Design review: a nanobody against a bacterial ribosome recycling factor domain

The residue that defines this site is a tryptophan, a broad aromatic side chain in a loop of the target. The target is a ribosome recycling factor domain-containing protein from Bacteria; the family helps free ribosomes after translation ends. The binder is a nanobody, a single antibody domain that reaches its target mainly through three loops, CDR1, CDR2 and CDR3.

Target sequence: MESTIESLKRDLSTIHAGRVSPSMLDNVKVDYYGNPSPINQVANISTPEPQLLAISPWEKKMIKEIERSLQAANLGFSISNDGNIIRAVTPPFTEKRDVKIM
Starting nanobody sequence: QVQLVESGGGLVQAGGSLRLSCAASGLTFPILRMGWFRQAPGKEREFVAAISRGGSPTYADSVKGRFTISRDNSKNTQYLQMNSLKPEDTAVYYCAAVPLIGGSTGETRTYWGQGTQVTVSS

In silico complex, binder last:
């Protein structure tokens, strides 16, 4: 159960200078062998660049399912998949801010 | 060249404890994240626990409060302390490691151990 204070801290860290954070994906669930699993349990999430989330599956065969789950979550990222890693890139600040917070 | 070696598996009575270890060797780069998965007979593989380079753990709901993951970065070794074991924890436990990826590609490769058997009898 997330407190209001923890939610505010998350919001502040994601707004800071337009930098993305793995916490933006906290609510994404992936179908892992029939079980809805948090994305951070099926992939490693990193921020190689300020506007880039790199999602690297523990198991390569999960990459399509992870991509599908990210697209279904509709978080305003531009998603690409090269077969080994998924890249989630923030659009320009104006578009990102105009996308409703879900 | 890269090897992950699990140890500490075995047979234990329900309610007992085991400590698994996984040592990584042959790596020329830091390990970003280490973790454990398990697979019981006739079931699909499932996530158990993982730990970041900074020591931040993540656990499957089924093991929270009973299992503790830790790592020693100087030895490239992770540990899984399993307390209050139940028969449903019976499985082959696989060690996994993800190295730190440099810049532009973000590509990673997961290295897997051979697995260690944990059997919990009632």
């Amino acid at each position: 159960m997330e407190s209001t204070i923890e939610s505010l801290k998350r919001d502040l860290s994601t707004i800071h200078a337009g930098r993305v954070s793995p916490s933006m994906l906290d609510n994404v669930k992936v179908d892992y062998y029939g079980n809805p699993s948090p994305i951070n349990q099926v992939a490693n999430i990193s921020t190689p660049e300020p506007q880039l989330l790199a999602i690297s599956p523990w198991e390569k065969k999960m990459i399509k399912e992870i991509e599908r789950s990210l697209q279904a979550a509709n978080l305003g990222f531009s998603i690409s998949n090269d077969g080994n890693i998924i890249r989630a890139v923030t659009p320009p600040f104006t578009e990102k801010r105009d996308v409703k917070i879900m | 060249q890269v090897q992950l070696v699990e140890s500490g598996g075995g047979l234990v009575q329900a309610g007992g404890s085991l400590r698994l270890s996984c040592a990584a060797s042959g790596l020329t780069f830091p390990i970003l994240r280490m973790g454990w998965f398990r697979q019981a007979p006739g079931k699909e593989r499932e996530f158990v626990a993982a730990i970041s380079r900074g020591g931040s753990p993540t656990y499957a709901d089924s093991v929270k409060g009973r299992f503790t993951i830790s790592r020693d970065n100087s030895k490239n070794t992770q540990y899984l302390q399993m307390n209050s074991l139940k028969p449903e924890d019976t499985a082959v436990y696989y060690c996994a490691a993800v190295p730190l990826i440099g810049g532009s590609t973000g590509e990673t490769r997961t290295y897997w151990g051979q697995g260690t058997q944990v059997t919990v009898s009632s």

Residues are numbered sequentially along each chain as shown, not by an antibody scheme. The structures and binding outcomes described here all come from computation; none has been measured.

The tryptophan is the target's Trp58. Around it lie target strand residues such as Asn44, Ser56 and Pro57, with Asn40 and Gln41 on a helix nearby. In the starting model, the binder's Arg33, Phe37, Ala50, Ala96, Val98, Thr110 and Trp112 all pack against Trp58. Arg33 in CDR1 also hydrogen-bonds to the target backbone at Asn40 and Ala43, while Thr108 in CDR3 bonds to Ser56. Each design below is compared with the parent sequence, meaning the best one so far.

1. The first design combines R33T, Y59T and T108R. In the parent sequence, Arg33 makes the backbone bonds just described and packs on the target's Asn44 and Trp58. Tyr59, in CDR2, bonds to Gln41 through its own backbone, and Thr108 bonds to and packs on Ser56. The binder bearing these three swaps is predicted to engage the target less tightly than the parent sequence does, so none is kept. The model finds no dependable placement, leaving no new contacts to read. The long, charged arginine at 108 may fit poorly beside Ser56, but the three effects cannot be separated.

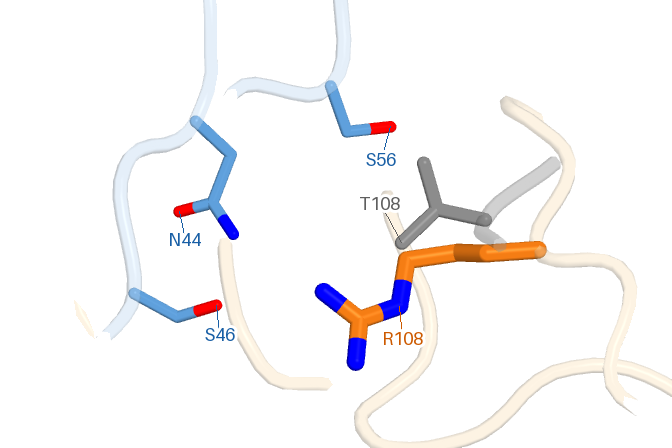
Close-up of T108R near the target's Asn44, Ser46 and Ser56, with the old side chain gray, the new one orange and the target's residues blue. In every panel, a dashed line is a polar contact in that particular model; the text counts only contacts that most of the models share.

2. This design carries R33I alone. Arg33 sits in CDR1, bonded to the target backbone at Asn40 and Ala43 and packed on Asn44 and Trp58. When R33I is introduced, the modelled complex with the target is weaker, and the parent sequence stands. The prediction no longer settles on one way of docking. Isoleucine can still offer a greasy surface to Trp58, but its side chain cannot hydrogen-bond, which probably matters beside so polar a neighbor as Asn44.

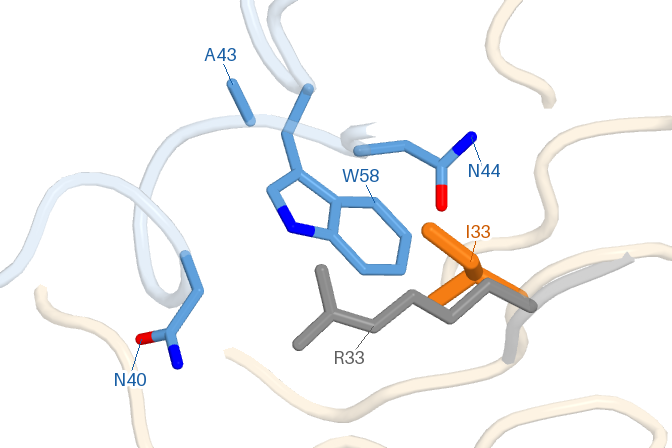
Close-up of R33I with the target's Asn40, Ala43, Asn44 and Trp58.

3. Here the swap is G35S, also in CDR1. Gly35 has no side chain and makes only slight contact with the target's Trp58. With G35S applied, binding to the target is presumably reduced, and Gly35 stays. No reliable arrangement emerges for the serine version. Serine is small, yet it is still larger than glycine, so the likely reading is that this spot has little room to spare.

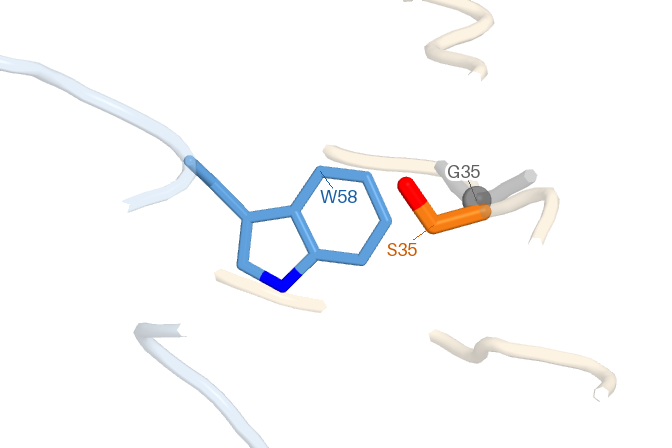
Close-up of G35S beside the target's Trp58.

4. Three swaps come together: L32N and M34Q in CDR1, and A50I in CDR2. Leu32 lightly touches the target's Asn44, Met34 lightly touches Trp58, and Ala50 packs on Trp58. The binder bearing all three is expected to engage the target less tightly than the parent sequence does, and they are dropped. Their new contacts cannot be judged, since the modelled pose is uncertain. Two swaps replace hydrophobic side chains with polar ones and the third adds bulk; any of these could hurt, and the design does not say which does.

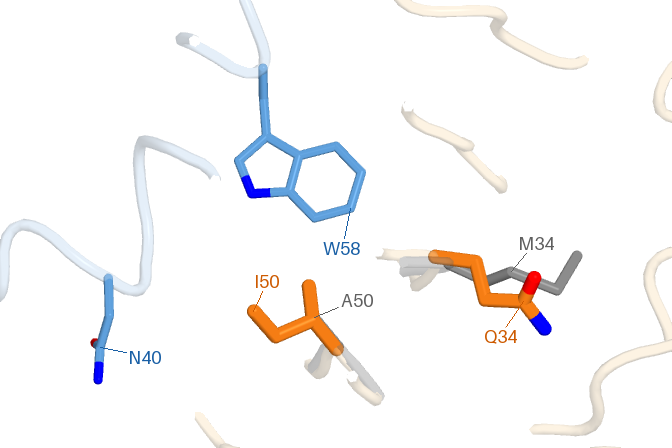
Close-up of A50I and M34Q with the target's Asn40 and Trp58.

5. This design joins R33S in CDR1 with V98I and R109Q in CDR3. Arg33 holds the backbone bonds to Asn40 and Ala43 and packs on Asn44 and Trp58; Val98 packs on Trp58; Arg109 has no lasting contact with the target. When the three are introduced, the predicted complex with the target is much tighter, and all three carry forward into a new parent sequence. Ser33 now bonds to Asn44 and still packs on Asn44 and Trp58. Ile98 reaches Asn44 and Ser56 as well as Trp58, and the unchanged Thr110 gains a bond to the backbone of Pro57. Gln109 remains without a steady contact. Isoleucine's extra size plausibly helps it cover more of the surface, though the gain belongs to the group.

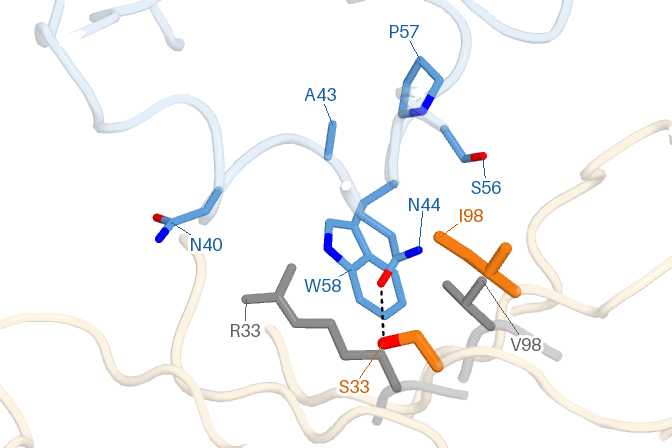
Close-up of R33S and V98I with the target's Asn40, Ala43, Asn44, Ser56, Pro57 and Trp58.

6. The next group is L32I in CDR1 with A96I and T110I in CDR3. Leu32 lightly touches the target's Asn44 and Ser46, Ala96 packs on Trp58, and Thr110 packs on Trp58 while bonding to the backbone of Pro57. With these swaps applied, binding to the target is presumably much reduced, and the parent sequence is unchanged. The model offers no trustworthy pose. Isoleucine at 110 cannot supply a side-chain hydrogen bond, which may contribute, but the added bulk at 96 is an equally open explanation.

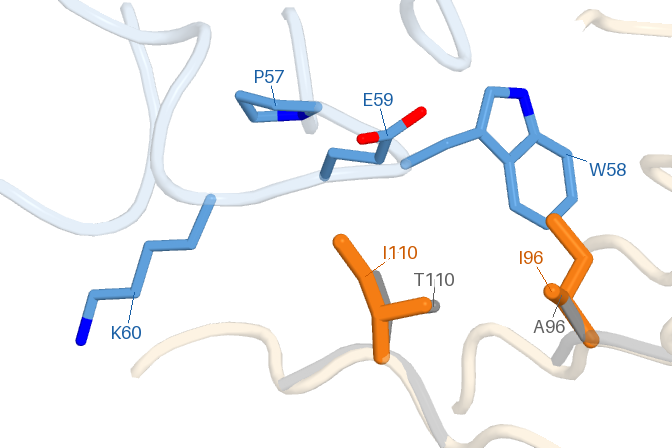
Close-up of T110I and A96I with the target's Pro57, Trp58, Glu59 and Lys60.

7. T110S is tested by itself. Thr110 bonds to the backbone of the target's Pro57 and packs on Trp58. The binder bearing T110S is predicted to engage the target about as tightly as the parent sequence does, so threonine is retained. Ser110 bonds to the backbone of Trp58 instead, and the packing on that residue is no longer seen. Both side chains carry a hydroxyl, which probably explains why the exchange is tolerated.

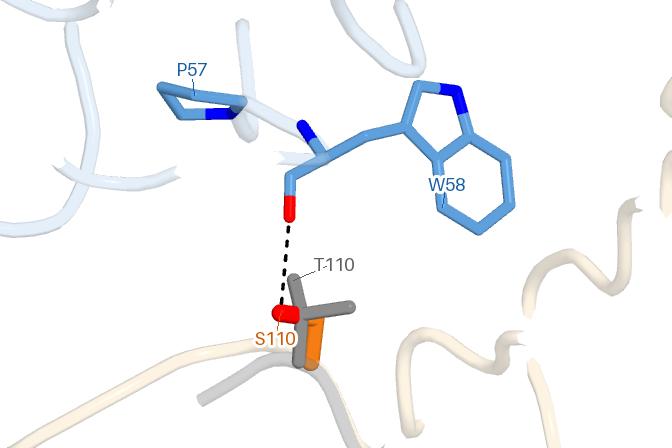
Close-up of T110S with the target's Pro57 and Trp58.

8. S33T returns to CDR1. Ser33 bonds to the target's Asn44 and packs on both Asn44 and Trp58. When S33T is introduced, the modelled complex with the target is essentially no different, and serine stays in the parent sequence. Thr33 repeats the same bond and the same packing. The shared hydroxyl is the likely reason, with threonine's additional methyl group bringing no visible benefit.

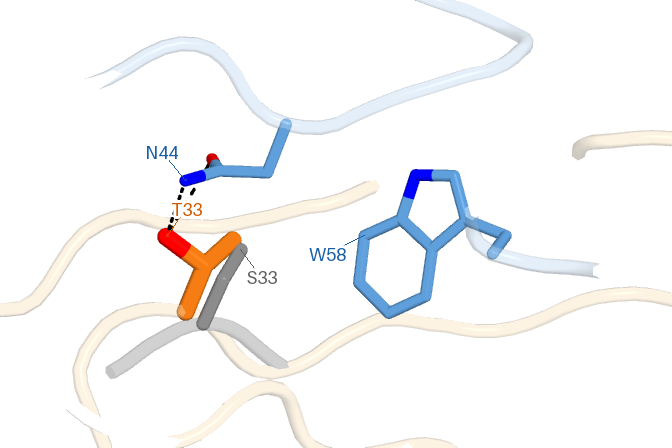
Close-up of S33T with the target's Asn44 and Trp58.

9. P99V changes a CDR3 residue that has no steady contact with the target. With P99V applied, binding to the target is presumably enhanced, and Val99 joins the parent sequence. Val99 does not touch the target steadily either. Elsewhere in the loop, however, Thr105 gains a bond through its backbone to Arg87, and Thr108 gains one through its backbone to Asn84. Proline restricts the backbone more than valine does, so the swap may let the loop settle differently; that is an inference, not something the contacts prove.

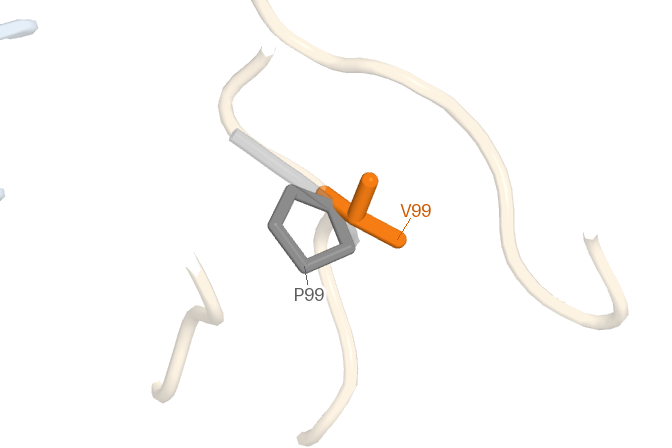
Close-up of P99V, where no target residue is close enough to be drawn.

10. L32I now stands alone. Leu32, in CDR1, makes light contact with the target's Asn44 and Ser46. The binder bearing L32I is expected to engage the target about as tightly as the parent sequence does, and leucine is kept. Ile32 makes the same light contacts. The two side chains are similar in size and equally hydrophobic, which fits the result. It also suggests that L32I was not the main problem when it appeared alongside A96I and T110I.

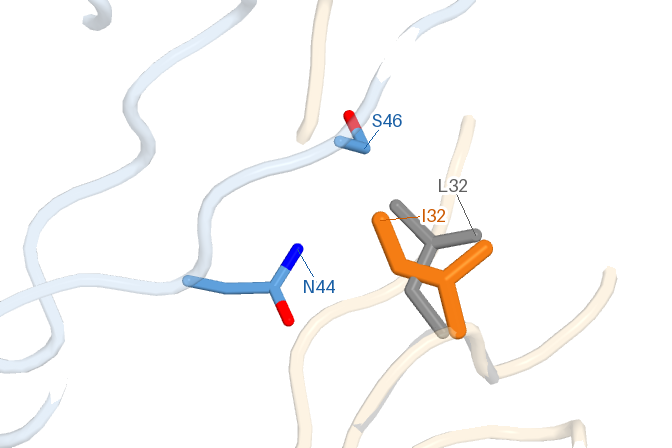
Close-up of L32I with the target's Asn44 and Ser46.

11. S33R restores the original arginine in the improved background. Ser33 packs on the target's Asn44 and Trp58. When S33R is introduced, the predicted complex with the target is weaker, so serine remains. Arg33 recovers its bonds to the backbone of Asn40 and Ala43 and keeps the packing on Asn44 and Trp58. Phe37 also begins to pack on Tyr32, while Arg45 loses a bond from its backbone to that same residue. On a count of contacts alone, the arginine looks no poorer, so the contacts do not explain the loss.

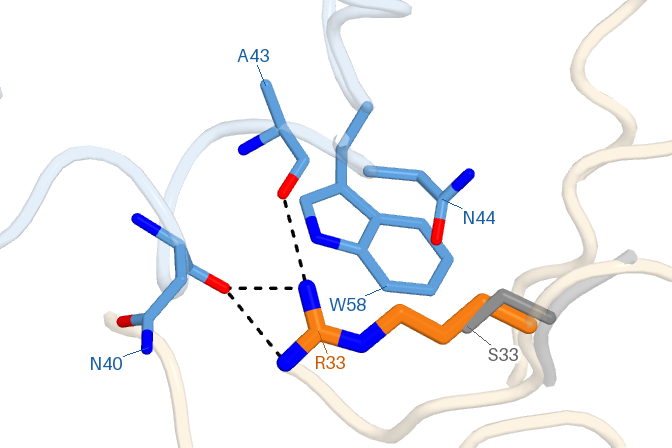
Close-up of S33R with the target's Asn40, Ala43, Asn44 and Trp58.

12. This design combines L32S and G35L in CDR1 with Y59F in CDR2. Leu32 lightly touches the target's Asn44 and Ser46, Gly35 lightly touches Trp58, and Tyr59 has a slight contact with Gln41. With the three applied, binding to the target is presumably much reduced, and none is adopted. No confident docking survives. Leucine is far bulkier than glycine, so position 35 is a reasonable suspect, but the other two swaps cannot be cleared.

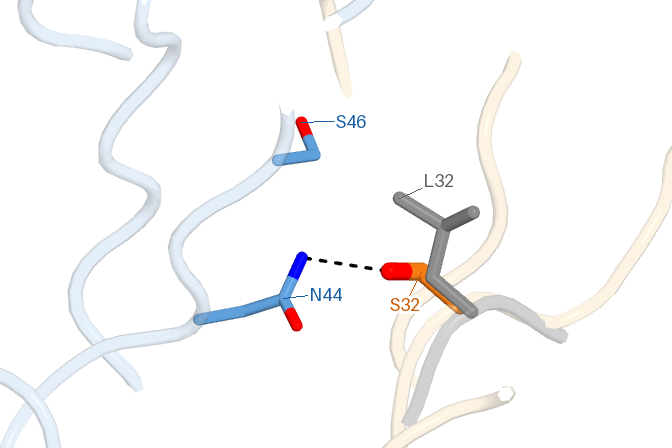
Close-up of L32S with the target's Asn44 and Ser46.

13. G35V in CDR1 is joined by T105W and T108N in CDR3. Gly35 lightly touches the target's Trp58. Thr105 bonds to Arg87 through its backbone, and Thr108 bonds to and packs on Ser56 while its backbone bonds to Asn84. The binder bearing these swaps is predicted to engage the target far less tightly than the parent sequence does, which therefore stands. The model cannot place the complex convincingly. Valine and tryptophan both add considerable bulk, a likely source of trouble, though blame cannot be divided among the three.

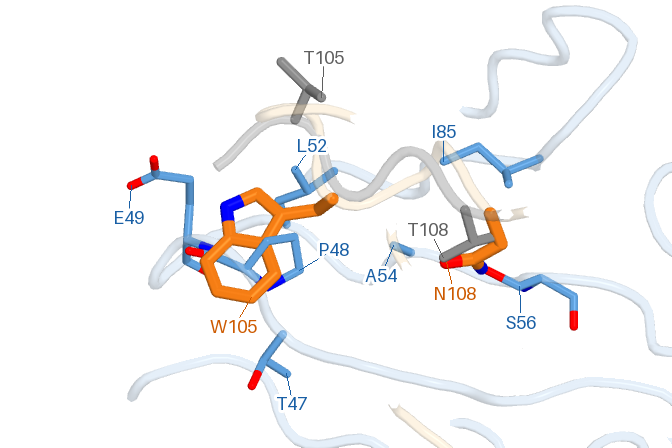
Close-up of T108N and T105W with the target's Thr47, Pro48, Glu49, Leu52, Ala54, Ser56 and Ile85.

14. T108S isolates one of those CDR3 positions. Thr108 bonds to and packs on the target's Ser56, and its backbone bonds to Asn84. When T108S is introduced, the modelled complex with the target is much the same, and threonine is kept. Ser108 holds both bonds but loses the packing on Ser56. The retained hydroxyl probably accounts for the tolerance.

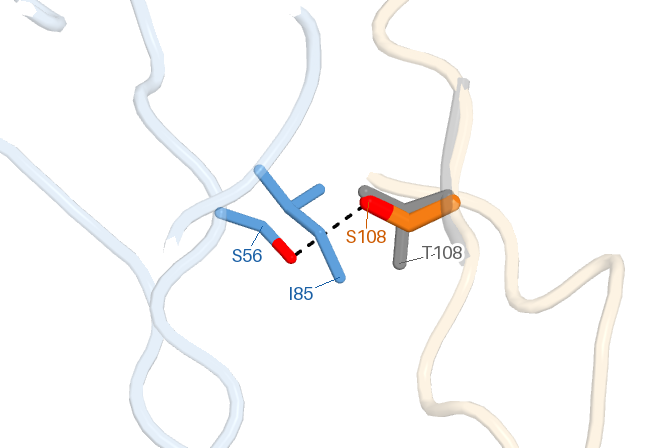
Close-up of T108S with the target's Ser56 and Ile85.

15. T110S is tried again, now with Val99 in place. Thr110 bonds to the backbone of the target's Pro57 and packs on Trp58. With T110S applied, binding to the target is presumably maintained, and threonine stays. As before, Ser110 bonds to the backbone of Trp58 without packing on it; the backbone bond from Arg45 to Tyr32 also disappears. A hydroxyl at 110 again seems to be enough.

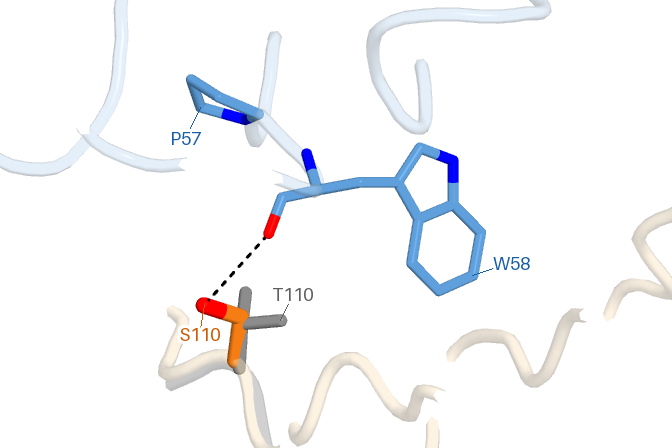
Close-up of T110S with the target's Pro57 and Trp58.

16. T110L tests the same position with a hydrophobic side chain. Thr110 starts with its bond to the backbone of Pro57 and its packing on Trp58. The binder bearing T110L is expected to engage the target far less tightly than the parent sequence does, and it is set aside. The pose becomes unreliable. Leucine is larger and has no hydroxyl, so it cannot replace the hydrogen bond that threonine and serine both make; this is the probable cause.

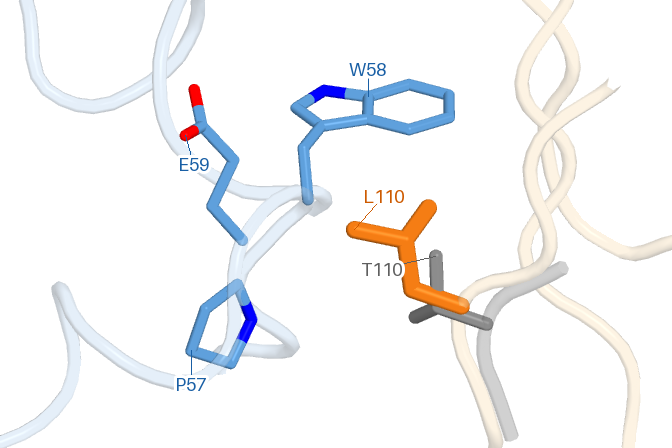
Close-up of T110L with the target's Pro57, Trp58 and Glu59.

17. T58V changes a CDR2 residue that lightly touches the target's Asn40 and Gln41. When T58V is introduced, the predicted complex with the target is about as tight as before, and threonine remains. Val58 packs more definitely on Asn40, but that brings no clear gain. Threonine and valine are close in size, and the hydroxyl appears dispensable here.

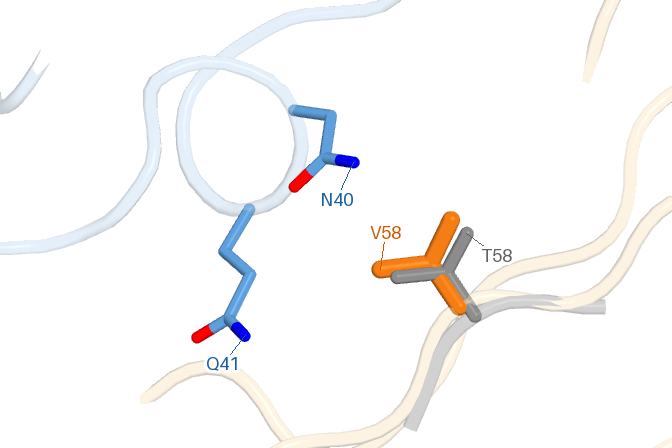
Close-up of T58V with the target's Asn40 and Gln41.

The best design overall is therefore the parent sequence that came out of P99V. It differs from the start by R33S, V98I, P99V and R109Q, and is predicted to bind much more tightly than the starting nanobody.

Final nanobody sequence: QVQLVESGGGLVQAGGSLRLSCAASGLTFPILSMGWFRQAPGKEREFVAAISRGGSPTYADSVKGRFTISRDNSKNTQYLQMNSLKPEDTAVYYCAAIVLIGGSTGETQTYWGQGTQVTVSS

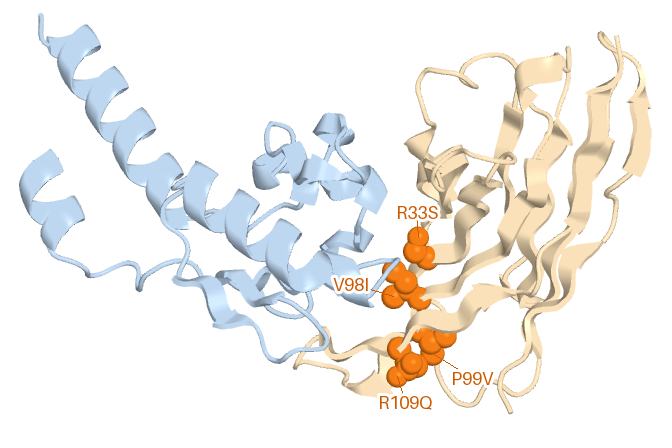
The whole final complex, with the target pale blue, the binder pale orange and the side chains that differ from the start shown as orange spheres.

What this target wants, as far as the predictions go, is a close-fitting surface around Trp58 with hydroxyls at its edges. Binder residues Ser33, Phe37, Ala50, Ala96, Ile98, Thr110 and Trp112 pack there in the final model. Position 33 favors a small hydroxyl side chain: serine and threonine perform alike, while arginine and isoleucine each look weaker when tested alone. Position 110 also favors threonine or serine; leucine alone is strongly disfavored, and isoleucine appears only in a failing group. At 108, threonine and serine are again equivalent, whereas arginine and asparagine are seen only in groups that fare worse.

Position 35 is best left as glycine. Serine alone weakens the prediction, and valine and leucine both occur in groups that do much worse. At 32, leucine and isoleucine are interchangeable, while the polar replacements remain suspect but unisolated. Isoleucine at 98 is attractive for its wider contact, although it arrives with two other swaps. Valine at 99 is favored without touching the target, a reminder that a loop residue can matter through its neighbors. Bulk at 50, 96 or 105 calls for caution rather than a firm ban, because each was tried only in company. The framework contacts from Phe37, Glu44, Arg45, Phe47 and Trp112 were never varied, so the predictions favor keeping them but cannot rank them.